# Fitting a minibinder to a bacterial cytochrome c

How does a small helical protein grip a surface where greasy leucine and methionine side chains lie among polar glutamine, asparagine and threonine? It has to cover the nonpolar groups without stranding the polar ones away from water or a hydrogen-bonding partner. Here a 94-residue minibinder faces that problem on cytochrome c from Burkholderiaceae. All structures and changes in binding come from computation, not experiment.

Target sequence: MNALSRLVRTLRQHGLPILLLACGAASARAQTIDNARALQNYTLNCMGCHSPTGAGVAGKIPPLRHALGYFMHLPQGREFAVRVPGASNSALDDSELAEVVNWLLISYNREELPADFRPYTAEEVARLRRPALAEVAQRRAHLVEMLHRQGITDVKPSY

Starting binder: MKVLGLKFDPENAKKDKKKLKKWIKKELKKAGLNDFTDDEIKVLVKLFYFYAKNNPKVEEFKKFFEEYNEQIYKLSPEDAEKIIEIYEKFLKQQ

Folding the sequences together gives this model.
Amino acid sequence: MNALSRLVRTLRQHGLPILLLACGAASARAQTIDNARALQNYTLNCMGCHSPTGAGVAGKIPPLRHALGYFMHLPQGREFAVRVPGASNSALDDSELAEVVNWLLISYNREELPADFRPYTAEEVARLRRPALAEVAQRRAHLVEMLHRQGITDVKPSY
Amino acid sequence: MKVLGLKFDPENAKKDKKKLKKWIKKELKKAGLNDFTDDEIKVLVKLFYFYAKNNPKVEEFKKFFEEYNEQIYKLSPEDAEKIIEIYEKFLKQQ
């Protein structure tokens, strides 16, 4: 690929048509959450364990798709999602981590999210993210029990 | 004969991915796909590694990669097919 091909591909990656290069590219960038960047960052930082689709690995790695969103019904669940070692210790900065987790919740967990779900901010991630949790499976099991007591019973303790 | 000798266990994951990255870079060059960024190559490494380890079917990789390409890489259909062929070659060498 030459430099022109590279530029065209880069503009397509950010959802900008080539013809807007001369007049509209900056305004489109100012108005959007970059879902492509979030998917790329998920793939780079989360996918290796949780699979390309967020399904996890049966018996080993819990699913994120149709699972993580239930935890947003608890303040402790919001903390859990960013304190798991894969999130807490990732190379993503707090803004990037907020973006990936929000994308994951909205894209893979629309049906499970609370109706009043508020996206993470970089500031919230900064407050919650560290230290990384040591006993993730036990914490998850406890949160699942709390969710069951609230009548949210579709979230499974095993995976 | 295993060309790369990947182990697919946690102890060797970093070493495996380093070997795979070098191999993918060589295959991309052979295919005329020279303008990938480091992050784009890292994604290919992670996808090849994940699917080879967990679900080594060309069809499953192809399904995900075509969606990923449509959203992210925006490669032409011809160039996207080259990536799928490189993945198939990788599987045959495992």

Substitutions are always in the binder. Each candidate is built on the running best, initially the starting binder, and compared with it.

## K46E

Binder K46, in helix 2, lies against target L44 and hydrogen-bonds to its backbone. What does reversing the charge do?

The candidate comes out far ahead in the prediction and becomes the running best. E46 keeps the packing but not the hydrogen bond. In a shifted pose, target T43 gains packing from binder L47 and a hydrogen bond from binder Y68, while some contacts with target R9, R12 and Q13 disappear. Better seating around T43 may outweigh those losses.

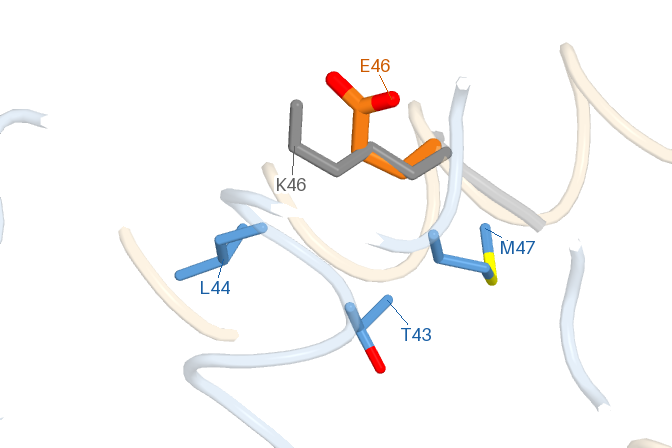
K46E near target T43, L44 and M47, with the old side chain gray, the new one orange and target residues blue. In every panel, a dashed line is a polar contact in that particular model; the text goes by what most predictions agree on, which may be fewer bonds.

## F36I+K42V+V43Q

Binder F36, in a loop, has no steady partner; in helix 2, K42 grazes target L44 and V43 rests on target Q40, T43 and L44. How does replacing all three fare?

It ranks far worse. No reliable pose emerges, so the cause is uncertain, though glutamine may be too long and polar for the valine's place.

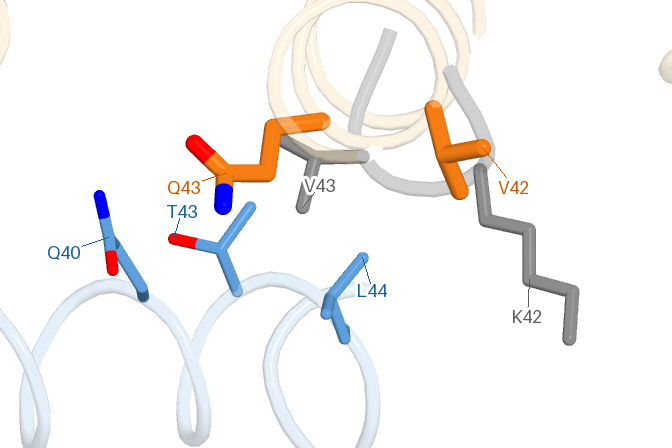
V43Q and K42V beside target Q40, T43 and L44.

## E40V+Y68N+L75Q

Binder Y68, in helix 3, covers target L39 and T43 and hydrogen-bonds to the latter. Binder E40 and L75 only brush target Q40 and R6, respectively. What follows from these substitutions?

They are predicted to be highly damaging. The pose moves, V40 stays marginal, and neither N68 nor Q75 holds a contact. Losing the aromatic ring is a plausible cause, but it is not tested alone.

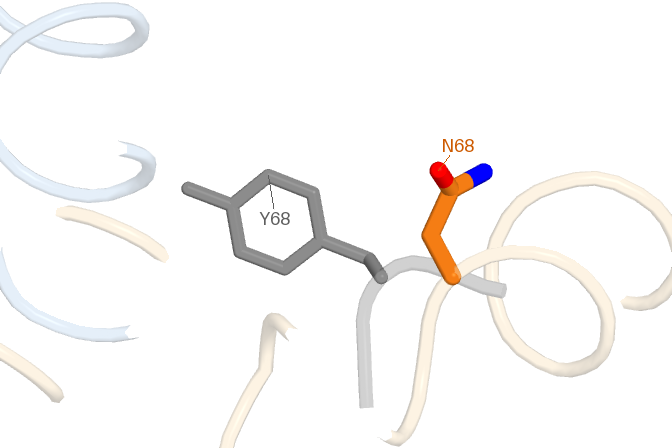
Y68N, with the old binder laid onto the new pose.

## F50P

From helix 2, binder F50 spreads over target M47, S51 and P52. What happens with proline here?

This candidate is expected to be a much weaker binder. P50 has no lasting contact, and as the binder shifts, its E46 replaces its L47 against target T43. Proline removes a broad packing surface and, lacking a backbone NH, probably disturbs the helix too.

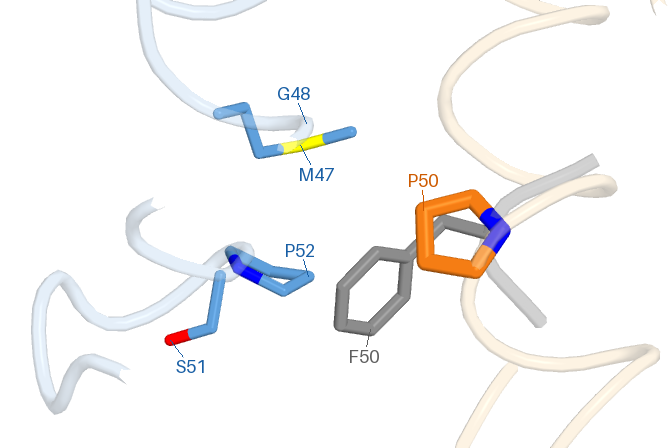
F50P with target M47, G48, S51 and P52.

## E40D+I72L+Y73E

Binder I72, in helix 3, nestles against target A36, L39 and Q40, while binder E40 and Y73 skim target Q40 and R6. Where does this trio rank?

It comes out far behind in the prediction. L72 misses target Q40, D40 remains peripheral and E73 has no steady partner. The altered pose also costs binder E46 its packing and Y68 its hydrogen bond. Isoleucine's shape may matter, though the other substitutions could share the blame.

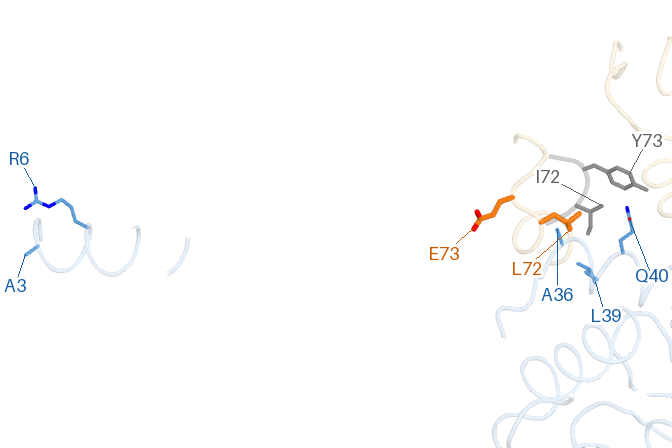
I72L and Y73E among target A3, R6, A36, L39 and Q40.

## I72E

What if only binder I72 changes, bringing a carboxylate to its place on target A36, L39 and Q40?

The substitution is predicted to be deleterious. E72 still meets target A36 and L39, and its backbone hydrogen-bonds to target Q13. The shifted binder gains loop contacts with target M1 and R6 but loses the Y68 hydrogen bond. A charge probably suits this largely nonpolar patch poorly.

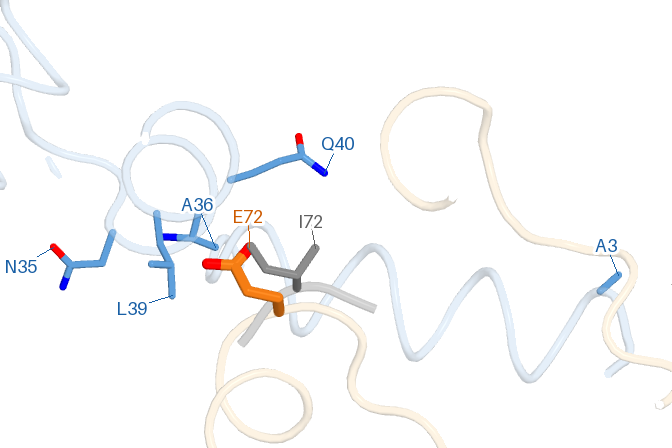
I72E near target A3, N35, A36, L39 and Q40.

## D39F+Y68H+I72D

Binder D39, in helix 2, hardly reaches target Q40 and L44, whereas binder Y68 and I72 both press on target L39. Is it advantageous to enlarge the first and make the others more polar?

The candidate ranks worse. In a new pose, F39 packs against target Q40 and L44, H68 against target L39 and W103, and D72 against target N35 and L39. These contacts apparently fail to compensate for the changes to helix 3's nonpolar face.

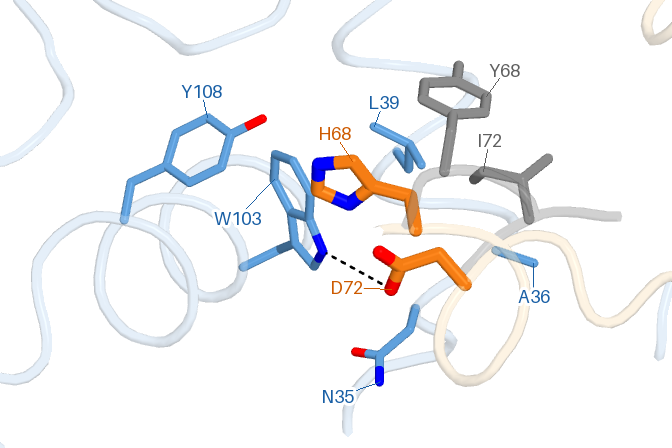
I72D and Y68H near target N35, A36, L39 and W103, with the old binder laid onto the new pose.

## D35V+F36W+T37F

In the loop before helix 2, binder D35 grazes target M1, and F36 and T37 have no regular partners. What does a more hydrophobic loop bring?

It comes out behind in the prediction. V35 makes a backbone hydrogen bond to target R6, W36 leans on that arginine, and F37 meets target T10. Meanwhile binder E46 leaves target L44, suggesting that the loop contacts come at the expense of helix 2's fit.

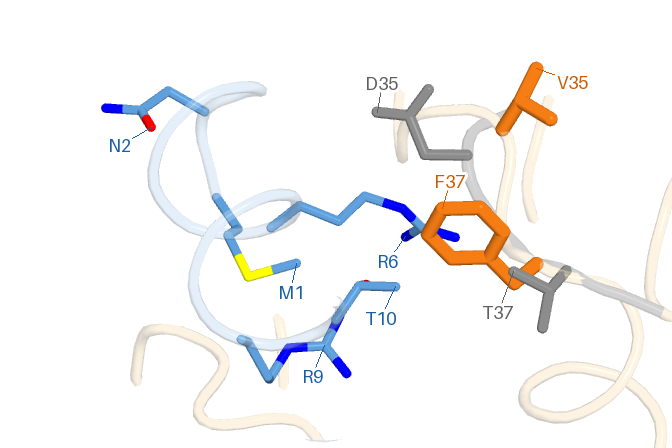
D35V and T37F with target M1, N2, R6, R9 and T10.

## E40D+K42V

Binder E40 and K42 make only glancing contact with target Q40 and L44, respectively. Does shortening both matter?

The pair is predicted to be severely deleterious, and no dependable pose is found. The old contacts do not explain this. Both candidates containing K42V lack a clear pose, so valine's poor fit to helices may contribute.

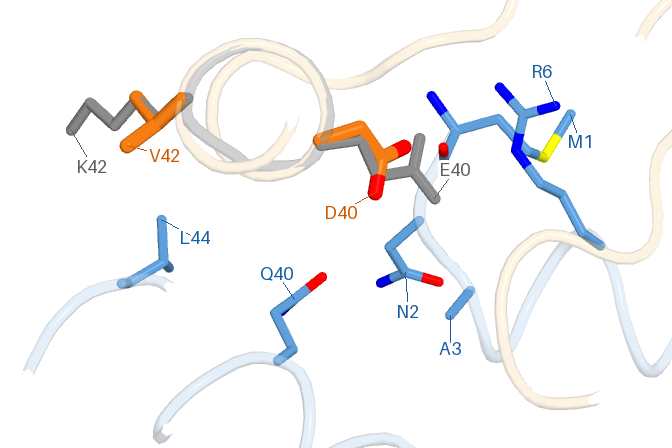
E40D and K42V laid onto the earlier design's pose, near target residues including R6, Q40 and L44.

## F36Q+D39I+E46M

Binder E46 sits against target L44, binder D39 is at the interface's fringe, and F36 has no steady contact. How does a candidate lacking both acids and the ring compare?

It ranks far worse and cannot be placed with confidence. Losing the charge at position 46 may be responsible, but the three effects cannot be separated.

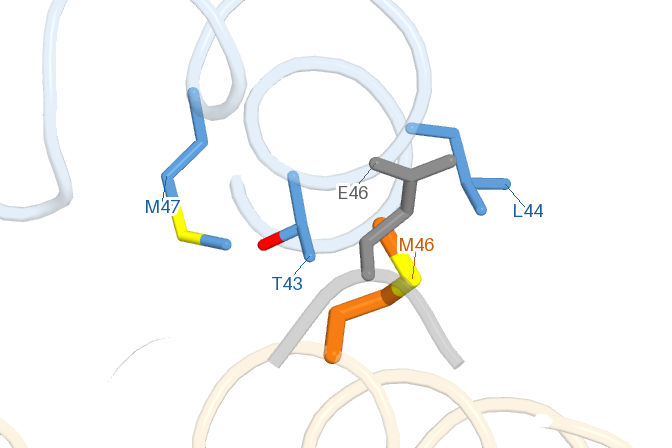
E46M beside target T43, L44 and M47.

## E46Q

Glutamine has nearly the shape of glutamate but no charge. Can it stand in for binder E46 against target L44?

The result is expected to be a far weaker binder. Q46 merely skims target T43, L44 and M47. As the pose shifts, target T43 loses its packing with binder L47 and its hydrogen bond to Y68, and binder F50 leaves target M47. Since lysine also ranks far below glutamate, the negative charge seems important, although no salt bridge accounts for it.

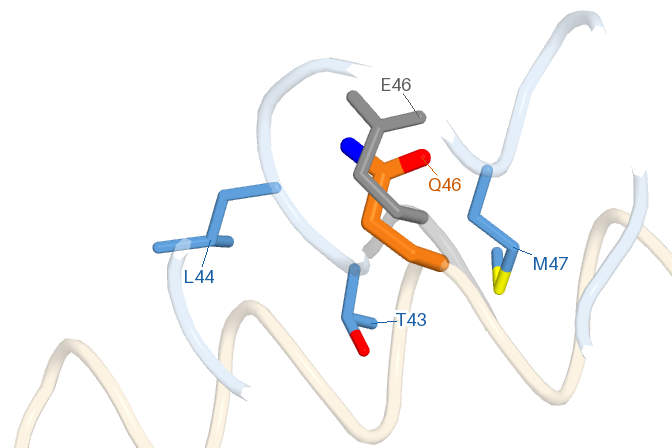
E46Q beside target T43, L44 and M47.

## F36E+Y68N+K74W

Binder loop residues F36 and K74 lack steady partners, while Y68 engages target L39 and T43. What comes of removing two rings and adding one elsewhere?

The combination is predicted to be very damaging. In the changed pose, N68 retains only target L39, W74 meets target S5, and E36 brushes target R6. Every candidate replacing Y68 has fallen behind, which suggests the tyrosine matters without isolating it.

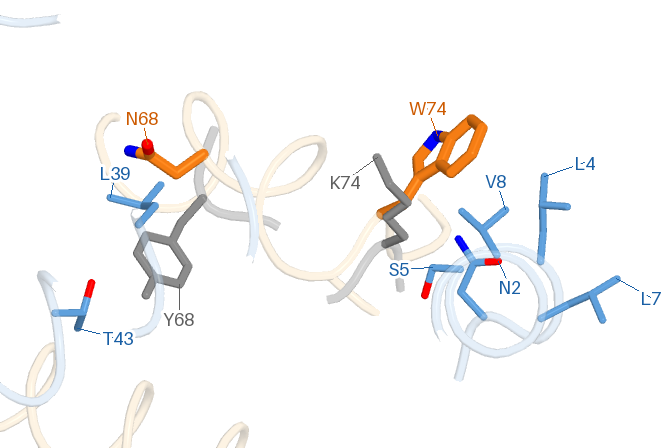
K74W and Y68N with target residues including S5, L39 and T43.

## D39K+F50Y

Binder D39 scarcely meets target Q40 and L44, and binder F50 covers target M47, S51 and P52. What do a charge reversal and an added hydroxyl do?

Together they are predicted to be beneficial, and this becomes the running best. K39 lies along target Q40 and L44 and hydrogen-bonds to target N41, while Y50 keeps the old ring's partners. Lysine's longer reach is an appealing explanation, but either substitution could contribute.

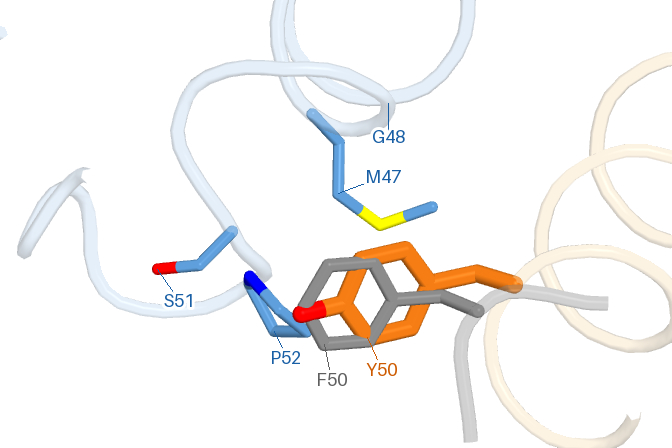
F50Y with target M47, G48, S51 and P52.

## K74G

Binder K74 now lightly touches target R9 from its loop. What is the effect of deleting the side chain?

It is predicted to be neutral, and the running best stands. G74 has no steady contact, so the lysine probably adds little.

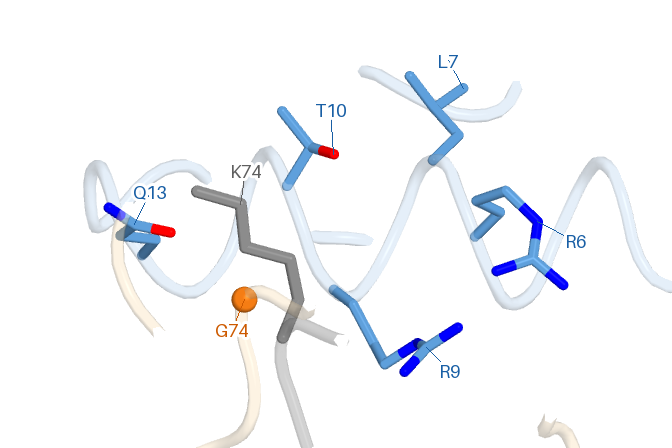
K74G near target R6, L7, R9, T10 and Q13.

## D35M+E70V

In the running best, binder D35 rests on target M1 and R6, while binder E70, in helix 3, has no stable partner. How do nonpolar replacements fare?

They are predicted to be tolerated, ranking about the same, and are not carried forward. The pose shifts and neither new residue holds a contact, implying that this loop contact is dispensable.

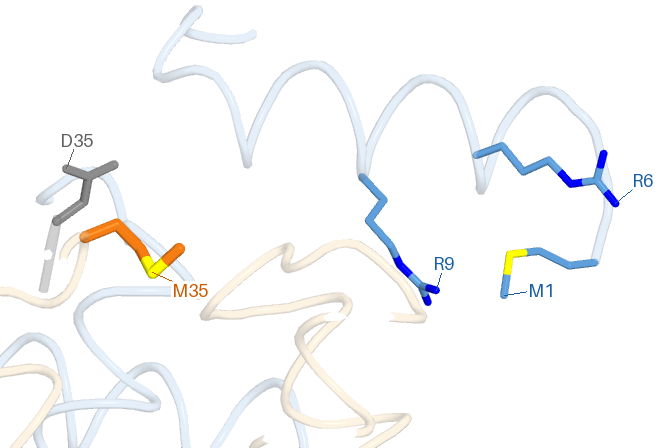
D35M near target M1, R6 and R9.

## Y50F+E70K

Binder Y50 lies over target M47, S51 and P52, and binder E70 remains unengaged. What if the first loses its hydroxyl and the second reverses charge?

This candidate ranks worse. F50 keeps those partners and adds target G48, while K70 finds none, so contacts do not explain the decline. Either the hydroxyl or the charge could matter.

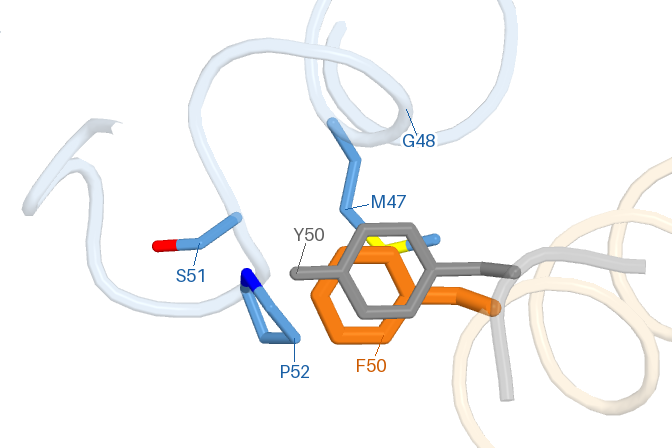
Y50F with target M47, G48, S51 and P52.

## F64T+E67Y+K74G

In helix 3, binder F64 leans on target P52 and binder E67 has no steady partner; the loop's K74 grazes target R9. Where do these substitutions lead?

The candidate comes out ahead in the prediction and becomes the running best. Y67 packs against target L39, T64 hardly reaches target P52, and G74 is unengaged. Binder E46 takes over from L47 against target T43. K74G alone is neutral, so the gain probably involves helix 3, perhaps through fuller coverage of target L39.

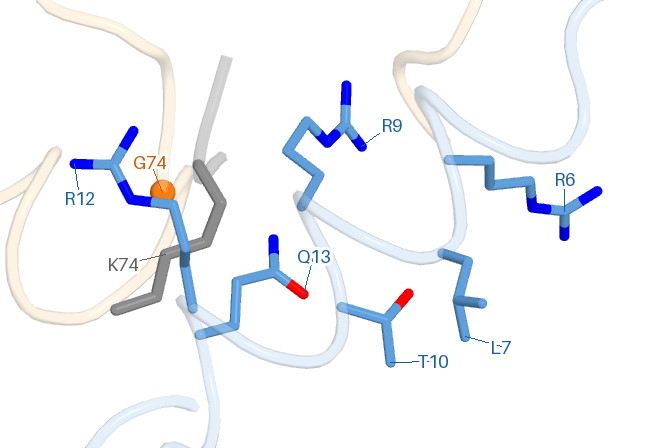
K74G near target R6, R9, R12 and Q13.

## What this target wants from a binder

The overall best carries D39K+K46E+F50Y+F64T+E67Y+K74G. It ranks far better than the start, and its interface is confidently predicted.

Final binder: MKVLGLKFDPENAKKDKKKLKKWIKKELKKAGLNDFTDKEIKVLVELFYYYAKNNPKVEEFKKTFEYYNEQIYGLSPEDAEKIIEIYEKFLKQQ

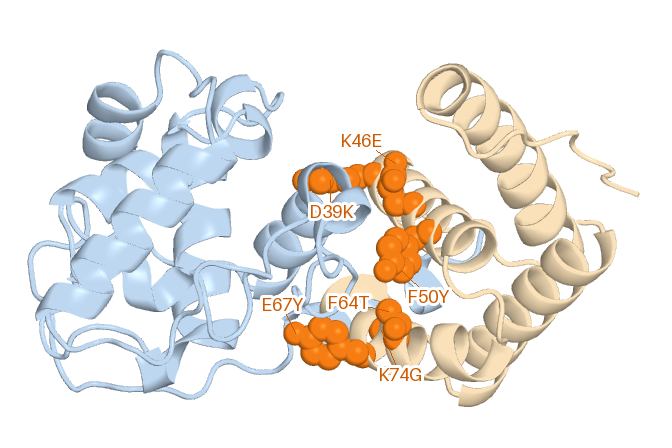
The final complex, with the target pale blue, the binder pale orange and side chains that differ from the start as orange spheres.

The predictions favor two binder helices covering the target from A36 to P52. On helix 2, the clearest preference is glutamate at 46, against target T43 and L44. An aromatic ring at 50 covers target M47, S51 and P52, supported by binder L47 and Y51. Compact V43 fits against target Q40, T43 and L44, and binder K39, favored jointly with Y50, reaches target N41.

On helix 3, the predictions favor nonpolar isoleucine at 72 and, less directly, tyrosine at 68, which combines packing with a hydrogen bond to target T43. With binder Y67 and Q71, these surround target L39.

The predictions disfavor lysine or glutamine at binder position 46, proline at 50 and an acid at 72. K42V, V43Q and replacements of Y68 are suspect, though seen only in combinations. Extra contacts with the target's N-terminal segment bring no predicted gain in these candidates, so the seating of the two helices takes priority.